# A minibinder against a Hyphomicrobiales acylphosphatase

The target is an acylphosphatase from Hyphomicrobiales, a member of a family of small enzymes that hydrolyse acyl phosphates. The binding site spans one of its helices and the neighbouring strands, and the binder has 89 residues.

Target sequence: MSVDLFAFHVRITGKVQGVSYRAWTRDEAVQLGLTGWVRNEGDGSVSALIVGTSKSTSAMLERLWDGPSGSKVRAVDPQAIILDRALDGFVIADTV

Starting binder: NEEEEEEFERRKYRTRWAELENGSSFMALVESDGKARFFFAGKQIRSSIPVKSAREFLEKAVEVLREYLKKKGIEQEITPENFHYGELQ

Predicted complex (target, then binder):
């Protein structure tokens, strides 16, 4: 079945490092069938790449505002990007 | 509604999606600069448009999709009810 792919690089700011935000994000993304990655950034933010259907990516963008207990999300800033193919799985990536 | 407008001010509810009868998908997104971006089949289909409210965002998404489908010769009626946000309901 052919499915249009939508991809977003997302910057998440707030109290989002050291509170299991990446693990929570991976779990939510897997639930939604998304592929991509999530990582901590050196400036204290979290970045994610989410790839999937319009429905799944839209749902994920809304969920990212919640976060796990102990987090406090100040902003979720998506930027649409172009990908030609789905990625494999959803992983927690190394800080770059 | 009032909750939706409040959350839009907090930069929530800034996505809308629609699925056409042929399975193609349309996505609209308001980015941090307050401008709506519009995508069909994963590709941006026009320049961005500033929007001020959740109501205006939905209205523009409907207009943009209608215009795009007309340009492509695709006959499908599009209304606000074709658009969703977040999870399936």
């Amino acid at each position: 079945m052919s499915v249009d792919l939508f991809a977003f690089h997302v910057r998440i700011t707030g109290k989002v490092q050291g509170v299991s935000y990446r693990a929570w994000t991976r779990d939510e993304a897997v639930q939604l069938g998304l592929t991509g990655w999530v990582r901590n950034e050196g400036d204290g933010s979290v970045s994610a790449l989410i790839v999937g259907t319009s429905k799944s990516t839209s749902a994920m963008l809304e969920r990212l505002w919640d976060g796990p207990s102990g987090s406090k999300v100040r902003a979720v800033d998506p930027q649409a990007i172009i990908l030609d193919r789905a990625l494999d799985g959803f992983v927690i990536a190394d800080t770059v | 509604n009032e909750e939706e407008e409040e959350e839009f001010e907090r930069r929530k509810y800034r996505t809308r999606w629609a699925e056409l009868e042929n399975g193609s998908s349309f996505m609209a997104l308001v980015e941090s600069d307050g401008k709506a971006r519009f995508f069909f089949a994963g590709k941006q289909i026009r320049s961005s448009i500033p929007v001020k409210s959740a109501r205006e965002f939905l209205e523009k998404a409907v207009e943009v999709l209608r215009e795009y489908l007309k340009k492509k010769g695709i006959e499908q009626e599009i209304t606000p009810e074709n658009f969703h946000y977040g999870e399936l309901q």

All structures and binding effects here are model predictions, not experimental results.

Initially, binder Met27, Leu29 and Phe39 cover a hydrophobic patch formed by target Phe6, Phe8, Pro78 and Ala80. Binder Thr15 and Trp17 lie against the target helix at Ser58 and Lys55 respectively, and binder Glu87 forms a salt bridge with target Arg63. Every change is made in the binder, and each round is compared with the running best.

## The helix face and the rim at target Asp4

Round 1 combines p.Thr15Lys and p.Leu29Val, and the predicted effect is strongly negative. Binder Thr15 hydrogen-bonds to and rests against target Ser58, while Leu29 covers target Phe8 and Pro78. The variant cannot be placed reliably. A long, charged lysine may fit poorly against the helix, but valine's share of the loss is unknown.

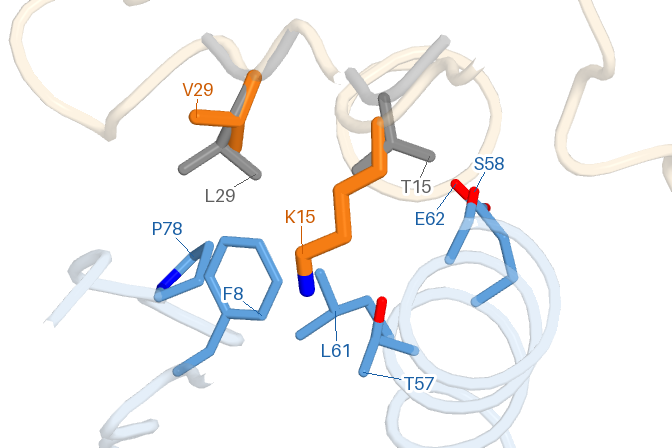
Changes p.Thr15Lys and p.Leu29Val, overlaid on the earlier pose near target Phe8, Ser58 and Pro78, with old side chains gray, new ones orange and target residues blue. Throughout, dashed lines are the polar contacts of just the one model drawn; some don't hold up in repeat predictions, and the text doesn't count them.

In round 2, p.Arg14Ile with p.Ala41Gly is predicted to impair binding. Both are loop positions, with binder Arg14 grazing target Glu62 and Ala41 grazing target Asp4 and Phe6. The variant's placement is uncertain, and such light contacts do not explain the loss.

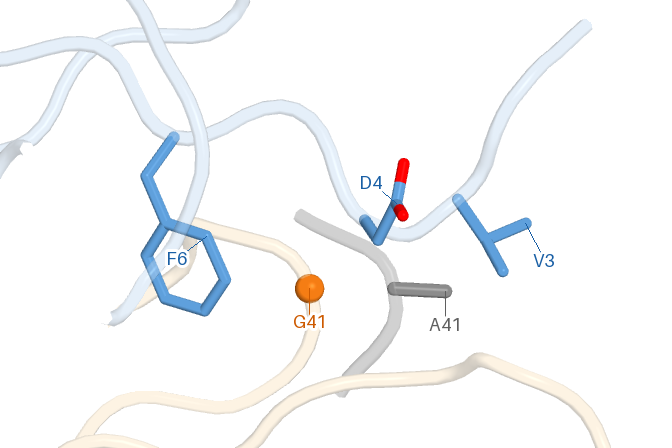
Change p.Ala41Gly beside target Val3, Asp4 and Phe6.

Round 3 tests p.Tyr13Glu, which leaves predicted binding essentially unchanged. Either side chain only brushes target Glu62, so this binder loop position seems to tolerate even a like charge. The starting design remains the running best.

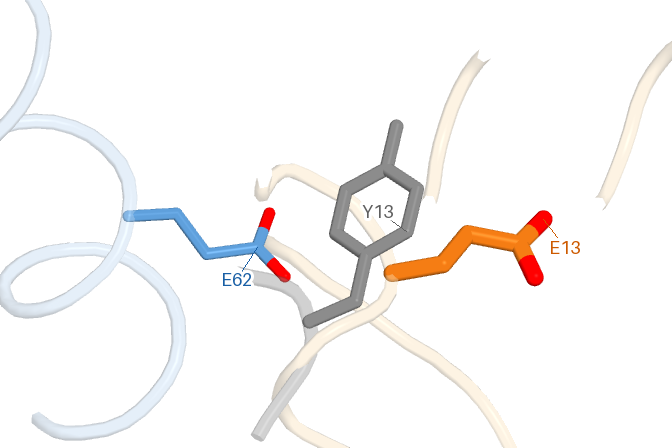
Change p.Tyr13Glu beside target Glu62.

With p.Arg10Lys and p.Ala41Phe, round 4 is expected to give a weaker binder. Arg10, in the binder's first helix, has no lasting target contact, and Ala41 sits lightly against target Asp4 and Phe6. No dependable pose emerges to show which change matters.

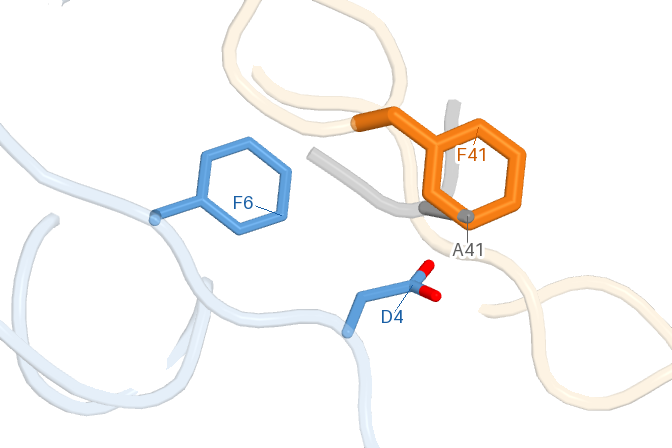
Change p.Ala41Phe beside target Asp4 and Phe6.

Round 5 introduces p.Ser24Pro, and the modelled interface deteriorates sharply, leaving the pose uncertain. Ser24, in the binder's second strand, only skims target Asp4, but its neighbour Ser25 makes a backbone hydrogen bond there. Proline lacks an amide hydrogen and restricts the backbone, so it plausibly distorts this strand.

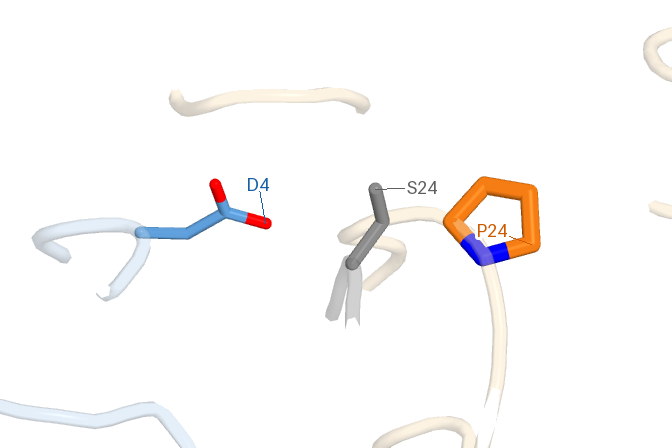
Change p.Ser24Pro, overlaid on the earlier pose beside target Asp4.

## The hydrophobic patch and its flanks

Round 6 pairs p.Leu29Thr with p.Glu31Met, both in the second strand, and the predicted effect is neutral. The smaller Thr29 gives up leucine's packing on target Phe8 and Pro78 for glancing contact with Leu61 and Pro78. Position 31 shifts from brushing target Pro78 to brushing Val76 and Asp77. Binder Arg14 and Ser32 gain backbone hydrogen bonds to target Glu62 and Asp77 respectively, perhaps offsetting contacts that binder Thr15 and Met27 lose at target Ser58. The pair is not kept.

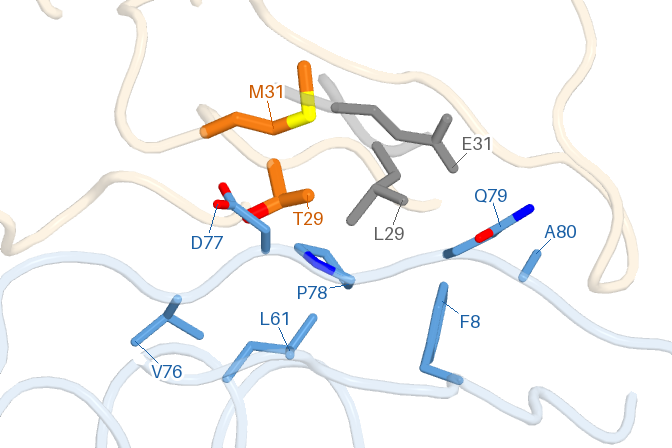
Changes p.Leu29Thr and p.Glu31Met near target Phe8, Leu61, Val76, Asp77 and Pro78.

In round 7, p.Arg37Gln and p.Tyr85Arg together are predicted to improve binding. Neither position, one in the third strand and one in a loop, holds a steady target contact before or after, so any benefit appears indirect. Binder Arg14 gains a backbone hydrogen bond to target Glu62, Thr15 now bonds to the backbone of target Ser58, and Ser25 settles against target Asp4. Both changes enter the running best.

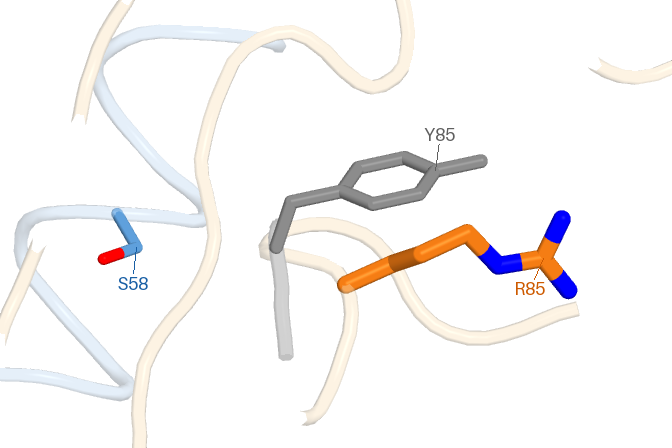
Change p.Tyr85Arg, shown with target Ser58.

Round 8 makes p.Tyr13Ser and p.Thr15Val, with a negative predicted effect. Binder position 13 loses a backbone hydrogen bond to target Glu62. Val15, in the first strand, keeps the packing on target Ser58 and a backbone bond to Glu62, but loses threonine's other hydrogen bonds to them and its packing on Glu62. Either change could be responsible, and neither is kept.

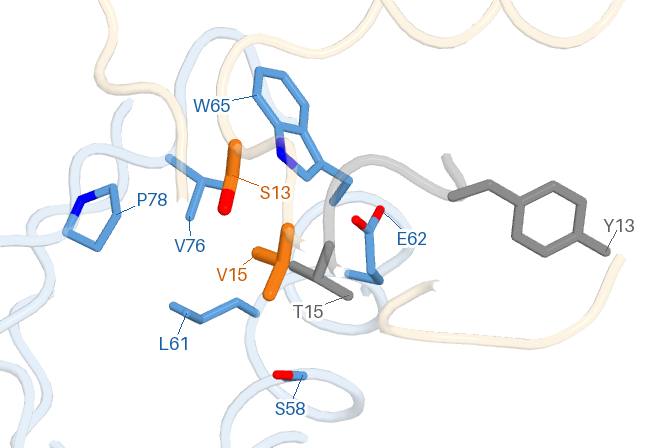
Changes p.Thr15Val and p.Tyr13Ser near target Ser58, Leu61, Glu62 and Trp65.

Round 9 brings together p.Leu29Thr and p.Phe39Leu, and the modelled interface improves. Leu39, in the third strand, covers target Phe6, Phe8 and Ala80 as phenylalanine did, while Thr29 touches target Phe8 and Pro78 more lightly than leucine. Binder Thr15, Trp17 and Met27 gain packing on target Leu61, Ser58 and Ser54 respectively. Less bulk over the patch may let the binder settle against the helix. Both changes are carried forward.

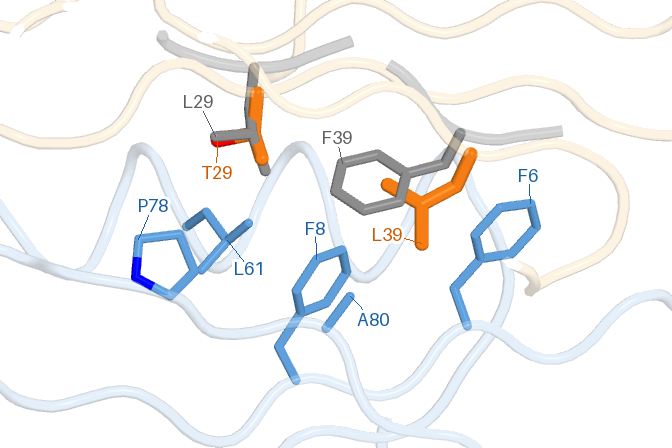
Changes p.Phe39Leu and p.Leu29Thr over target Phe6, Phe8, Pro78 and Ala80.

Round 10, with p.Gly23Ile and p.Ala41Met, is expected to yield a much weaker binder. Binder Gly23, in the second strand, and Ala41 both skim the rim around target Asp4. The variant has no trustworthy pose. Crowding is possible, though shrinking position 41 also accompanied a loss, so bulk may not be the whole explanation.

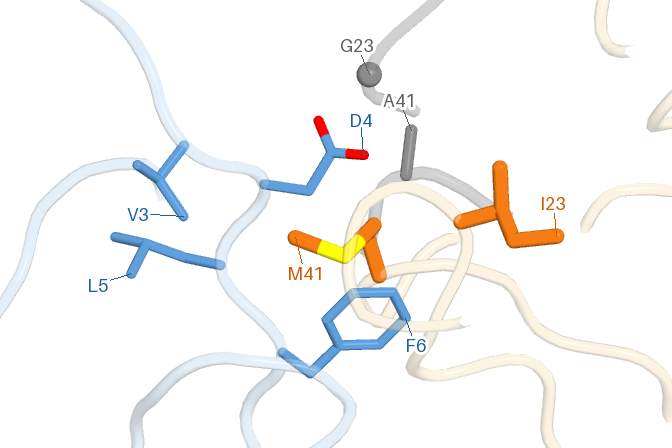
Changes p.Ala41Met and p.Gly23Ile, overlaid on the earlier pose near target Asp4, Leu5 and Phe6.

In round 11, p.Thr15Val, p.Glu31Met and p.His84Asn have a positive predicted effect. Val15 retains only the packing on target Ser58. Met31, like the glutamate before it, lies lightly on target Asp77 and Pro78, but removes a negative charge from that acidic neighbourhood. Position 84 has no steady target contact either way.

Binder Arg11 gains a backbone hydrogen bond to target Trp65, Ser32 packs against target Asp77, and Gln37 bonds to target Gln79, while Arg14 loses its bond to target Glu62. All three changes join the running best. Val15 also featured in round 8, so its own contribution is unresolved.

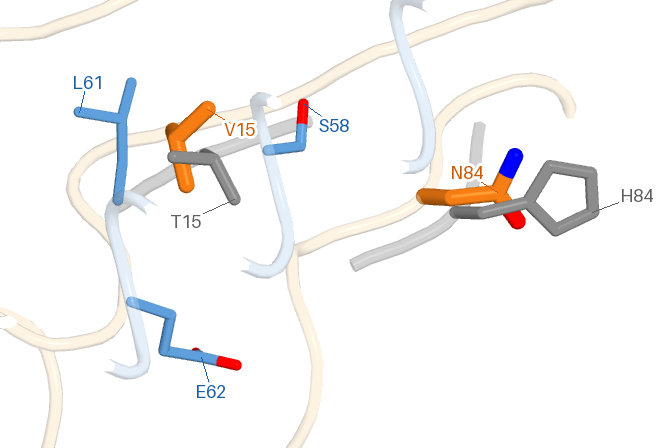
Changes p.Thr15Val and p.His84Asn, shown with target Ser58, Leu61 and Glu62.

## The helix loops and the strand at target Pro78

Round 12 combines p.Val30Leu, p.Gln37Arg and p.Gly86Ser, which are predicted to impair binding severely. Position 30 loses its faint contact with target Pro78. Arg37 keeps the hydrogen bond to target Gln79 but not glutamine's bonds to the backbone of Pro78 and Ala80. Where Gly86 only grazed the helix, serine hydrogen-bonds to target Ser58, Ala59 and Glu62.

Meanwhile binder Trp17, Met27 and Ser32 lose packing on target Ser54, Thr57 and Asp77 respectively. New local bonds may come at the expense of the wider fit, though no single change can be blamed.

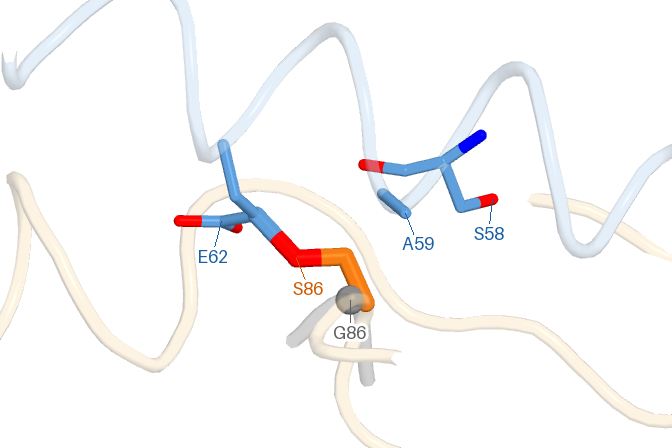
Change p.Gly86Ser against target Ser58, Ala59 and Glu62.

The modelled interface deteriorates greatly in round 13, with p.Arg11Met and p.Glu87Lys. Met11 still rests on target Trp65 but lacks the earlier backbone hydrogen bond. Lys87 packs against target Glu62, giving up glutamate's backbone bond there, its packing on Ala59 and its salt bridge with Arg63. Binder Lys12 also loses a salt bridge to target Asp66. Losing charge pairing along the helix is a plausible cause.

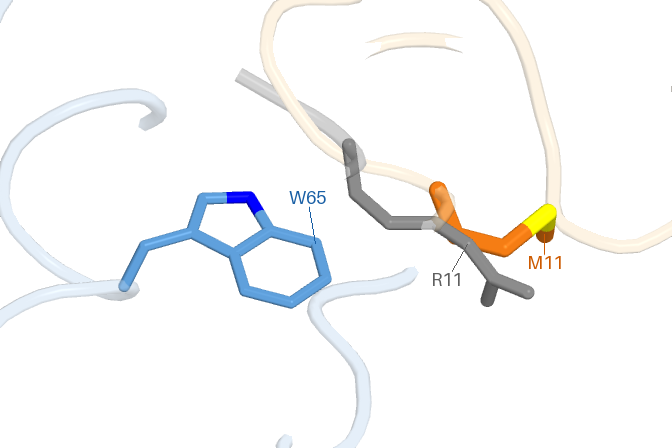
Change p.Arg11Met beside target Trp65, with the old binder overlaid on the new pose.

Round 14 makes p.Gln37Asn alone, and the variant is expected to be a stronger binder. The shorter side chain gives up glutamine's hydrogen bonds to target Pro78, Gln79 and Ala80 and has no steady contact. Instead binder Thr29 packs on target Pro78 and Met31 on Asp77 and Pro78, although Ser32 loses its packing on Asp77. Shortening position 37 may let the neighbouring strand approach more closely, which fits the arginine and glutamine results too. Asn37 is carried forward.

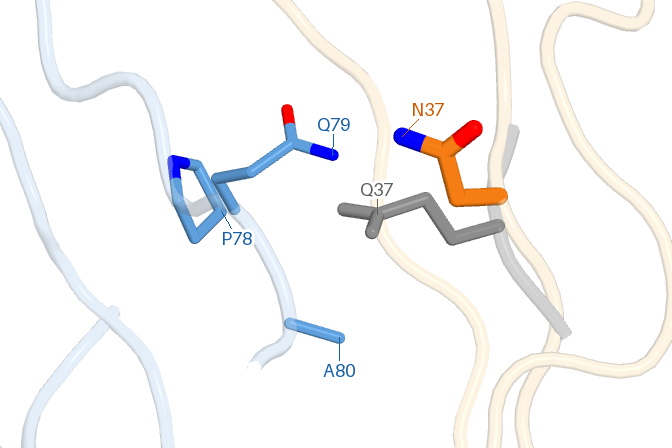
Change p.Gln37Asn near target Pro78, Gln79 and Ala80.

## The aromatic centre and target Arg63

For p.Met27Tyr in round 15, the predicted effect is strongly negative. Binder Met27 bridges target Phe6 and Phe8 and the helix residues Ser54, Thr57 and Ser58. The tyrosine variant cannot be positioned with confidence, suggesting that this junction suits a flexible chain better than a rigid ring with a polar tip.

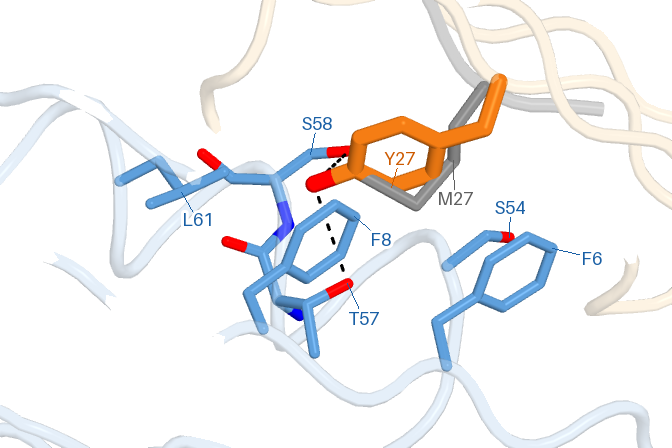
Change p.Met27Tyr among target Phe6, Phe8, Ser54, Thr57 and Ser58.

Round 16 reverses an earlier change with p.Leu39Phe, which is predicted to impair binding greatly. The ring keeps contact with target Phe8 and Ala80 but loses Phe6. Binder Val15 gains packing on target Glu62, yet Trp17 leaves target Ser54, Thr29 leaves target Phe8, and Glu87 loses its backbone bond to target Glu62. Phenylalanine reached target Phe6 in earlier designs, so its bulk seems to conflict with the present fit in particular.

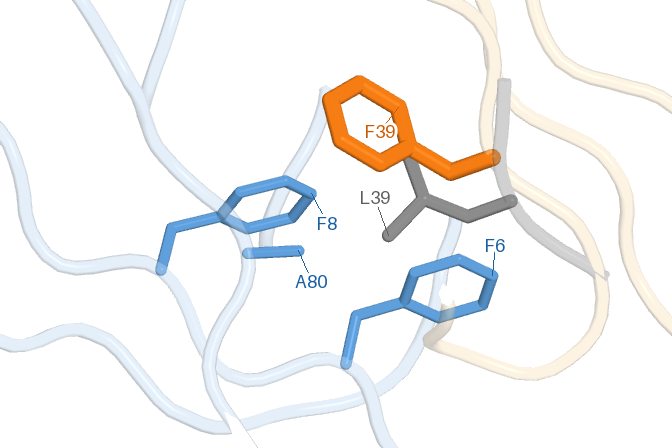
Change p.Leu39Phe over target Phe6, Phe8 and Ala80.

Round 17 applies p.Ser25His, p.Ala41Asn and p.Glu87Phe, and the expected result is a far weaker binder. His25 packs on target Phe6 and Ser54 without serine's hydrogen bonds to Asp4 and Ser54. Asn41 brushes only target Phe6, where alanine also reached Asp4 and Leu5. Phe87 lies on target Ser58, Ala59 and Glu62 but cannot pair with Arg63. Binder Trp17, Leu39 and Gly86 lose contacts too. Added packing apparently fails to replace the polar anchors.

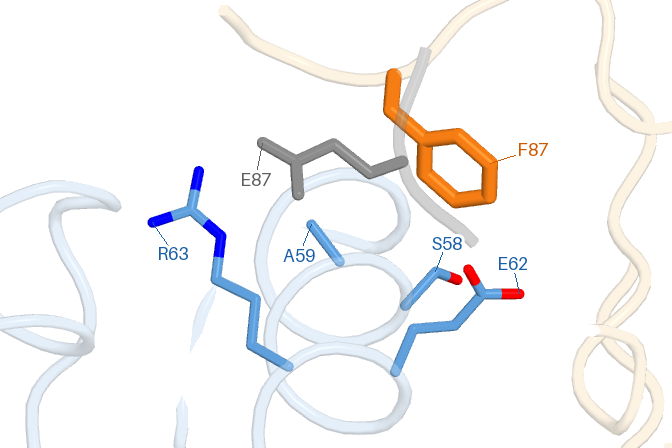
Change p.Glu87Phe against target Ser58, Ala59, Glu62 and Arg63.

In round 18, p.Met31Ile and p.Glu87Leu make the modelled interface deteriorate markedly. The branched Ile31 keeps target Pro78 but loses Asp77. Leu87 only skims target Glu62, forfeiting the backbone bond there, the packing on Ala59 and the Arg63 salt bridge. Removing the like-charge clash with Glu62 does not appear to compensate.

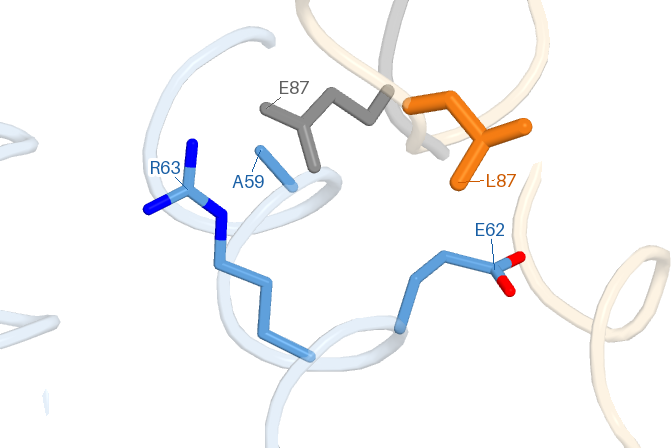
Change p.Glu87Leu near target Ala59, Glu62 and Arg63.

## The whole interface

The best design overall comes from round 14. It carries p.Thr15Val, p.Leu29Thr, p.Glu31Met, p.Arg37Asn, p.Phe39Leu, p.His84Asn and p.Tyr85Arg. Its interface is modelled with confidence, and it is predicted to bind far better than the starting design.

Final binder: NEEEEEEFERRKYRVRWAELENGSSFMATVMSDGKANFLFAGKQIRSSIPVKSAREFLEKAVEVLREYLKKKGIEQEITPENFNRGELQ

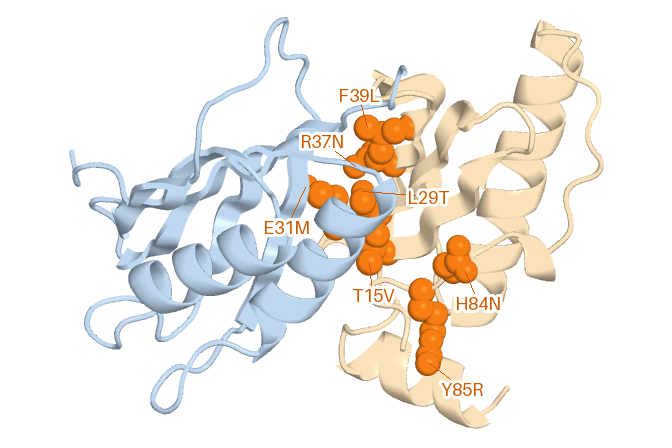
The final complex, with the target pale blue, the binder pale orange and side chains that differ from the start as orange spheres.

The predictions favor moderately sized side chains over the target's Phe6, Phe8, Pro78 and Ala80 patch. Flexible methionine at binder position 27 and leucine at 39 have the clearest support, since an aromatic replacement at either is costly on its own. Binder Thr29 and Met31 extend the packing to target Pro78 and Asp77, seemingly helped by a short Asn37.

Along the target helix, binder Val15 and Trp17 cover Ser58, with the tryptophan also reaching Ser54 and Lys55. Polar anchors surround this centre: binder Ser25 bonds to target Asp4 and Ser54, Ser32 to target Asp77, Arg11 to the backbone of target Val73 while resting on Trp65, and Gly86 to the backbone of target Ala59. The predictions also favor an acidic binder residue at 87, facing target Arg63.

The changes to avoid are proline at binder position 24, tyrosine at 27 and phenylalanine at 39. Replacing binder Ala41 or Glu87 also accompanies a predicted loss every time, though always alongside other changes. Extra hydrogen bonds at one position appear to be worth less than a close fit across both the helix and the hydrophobic patch.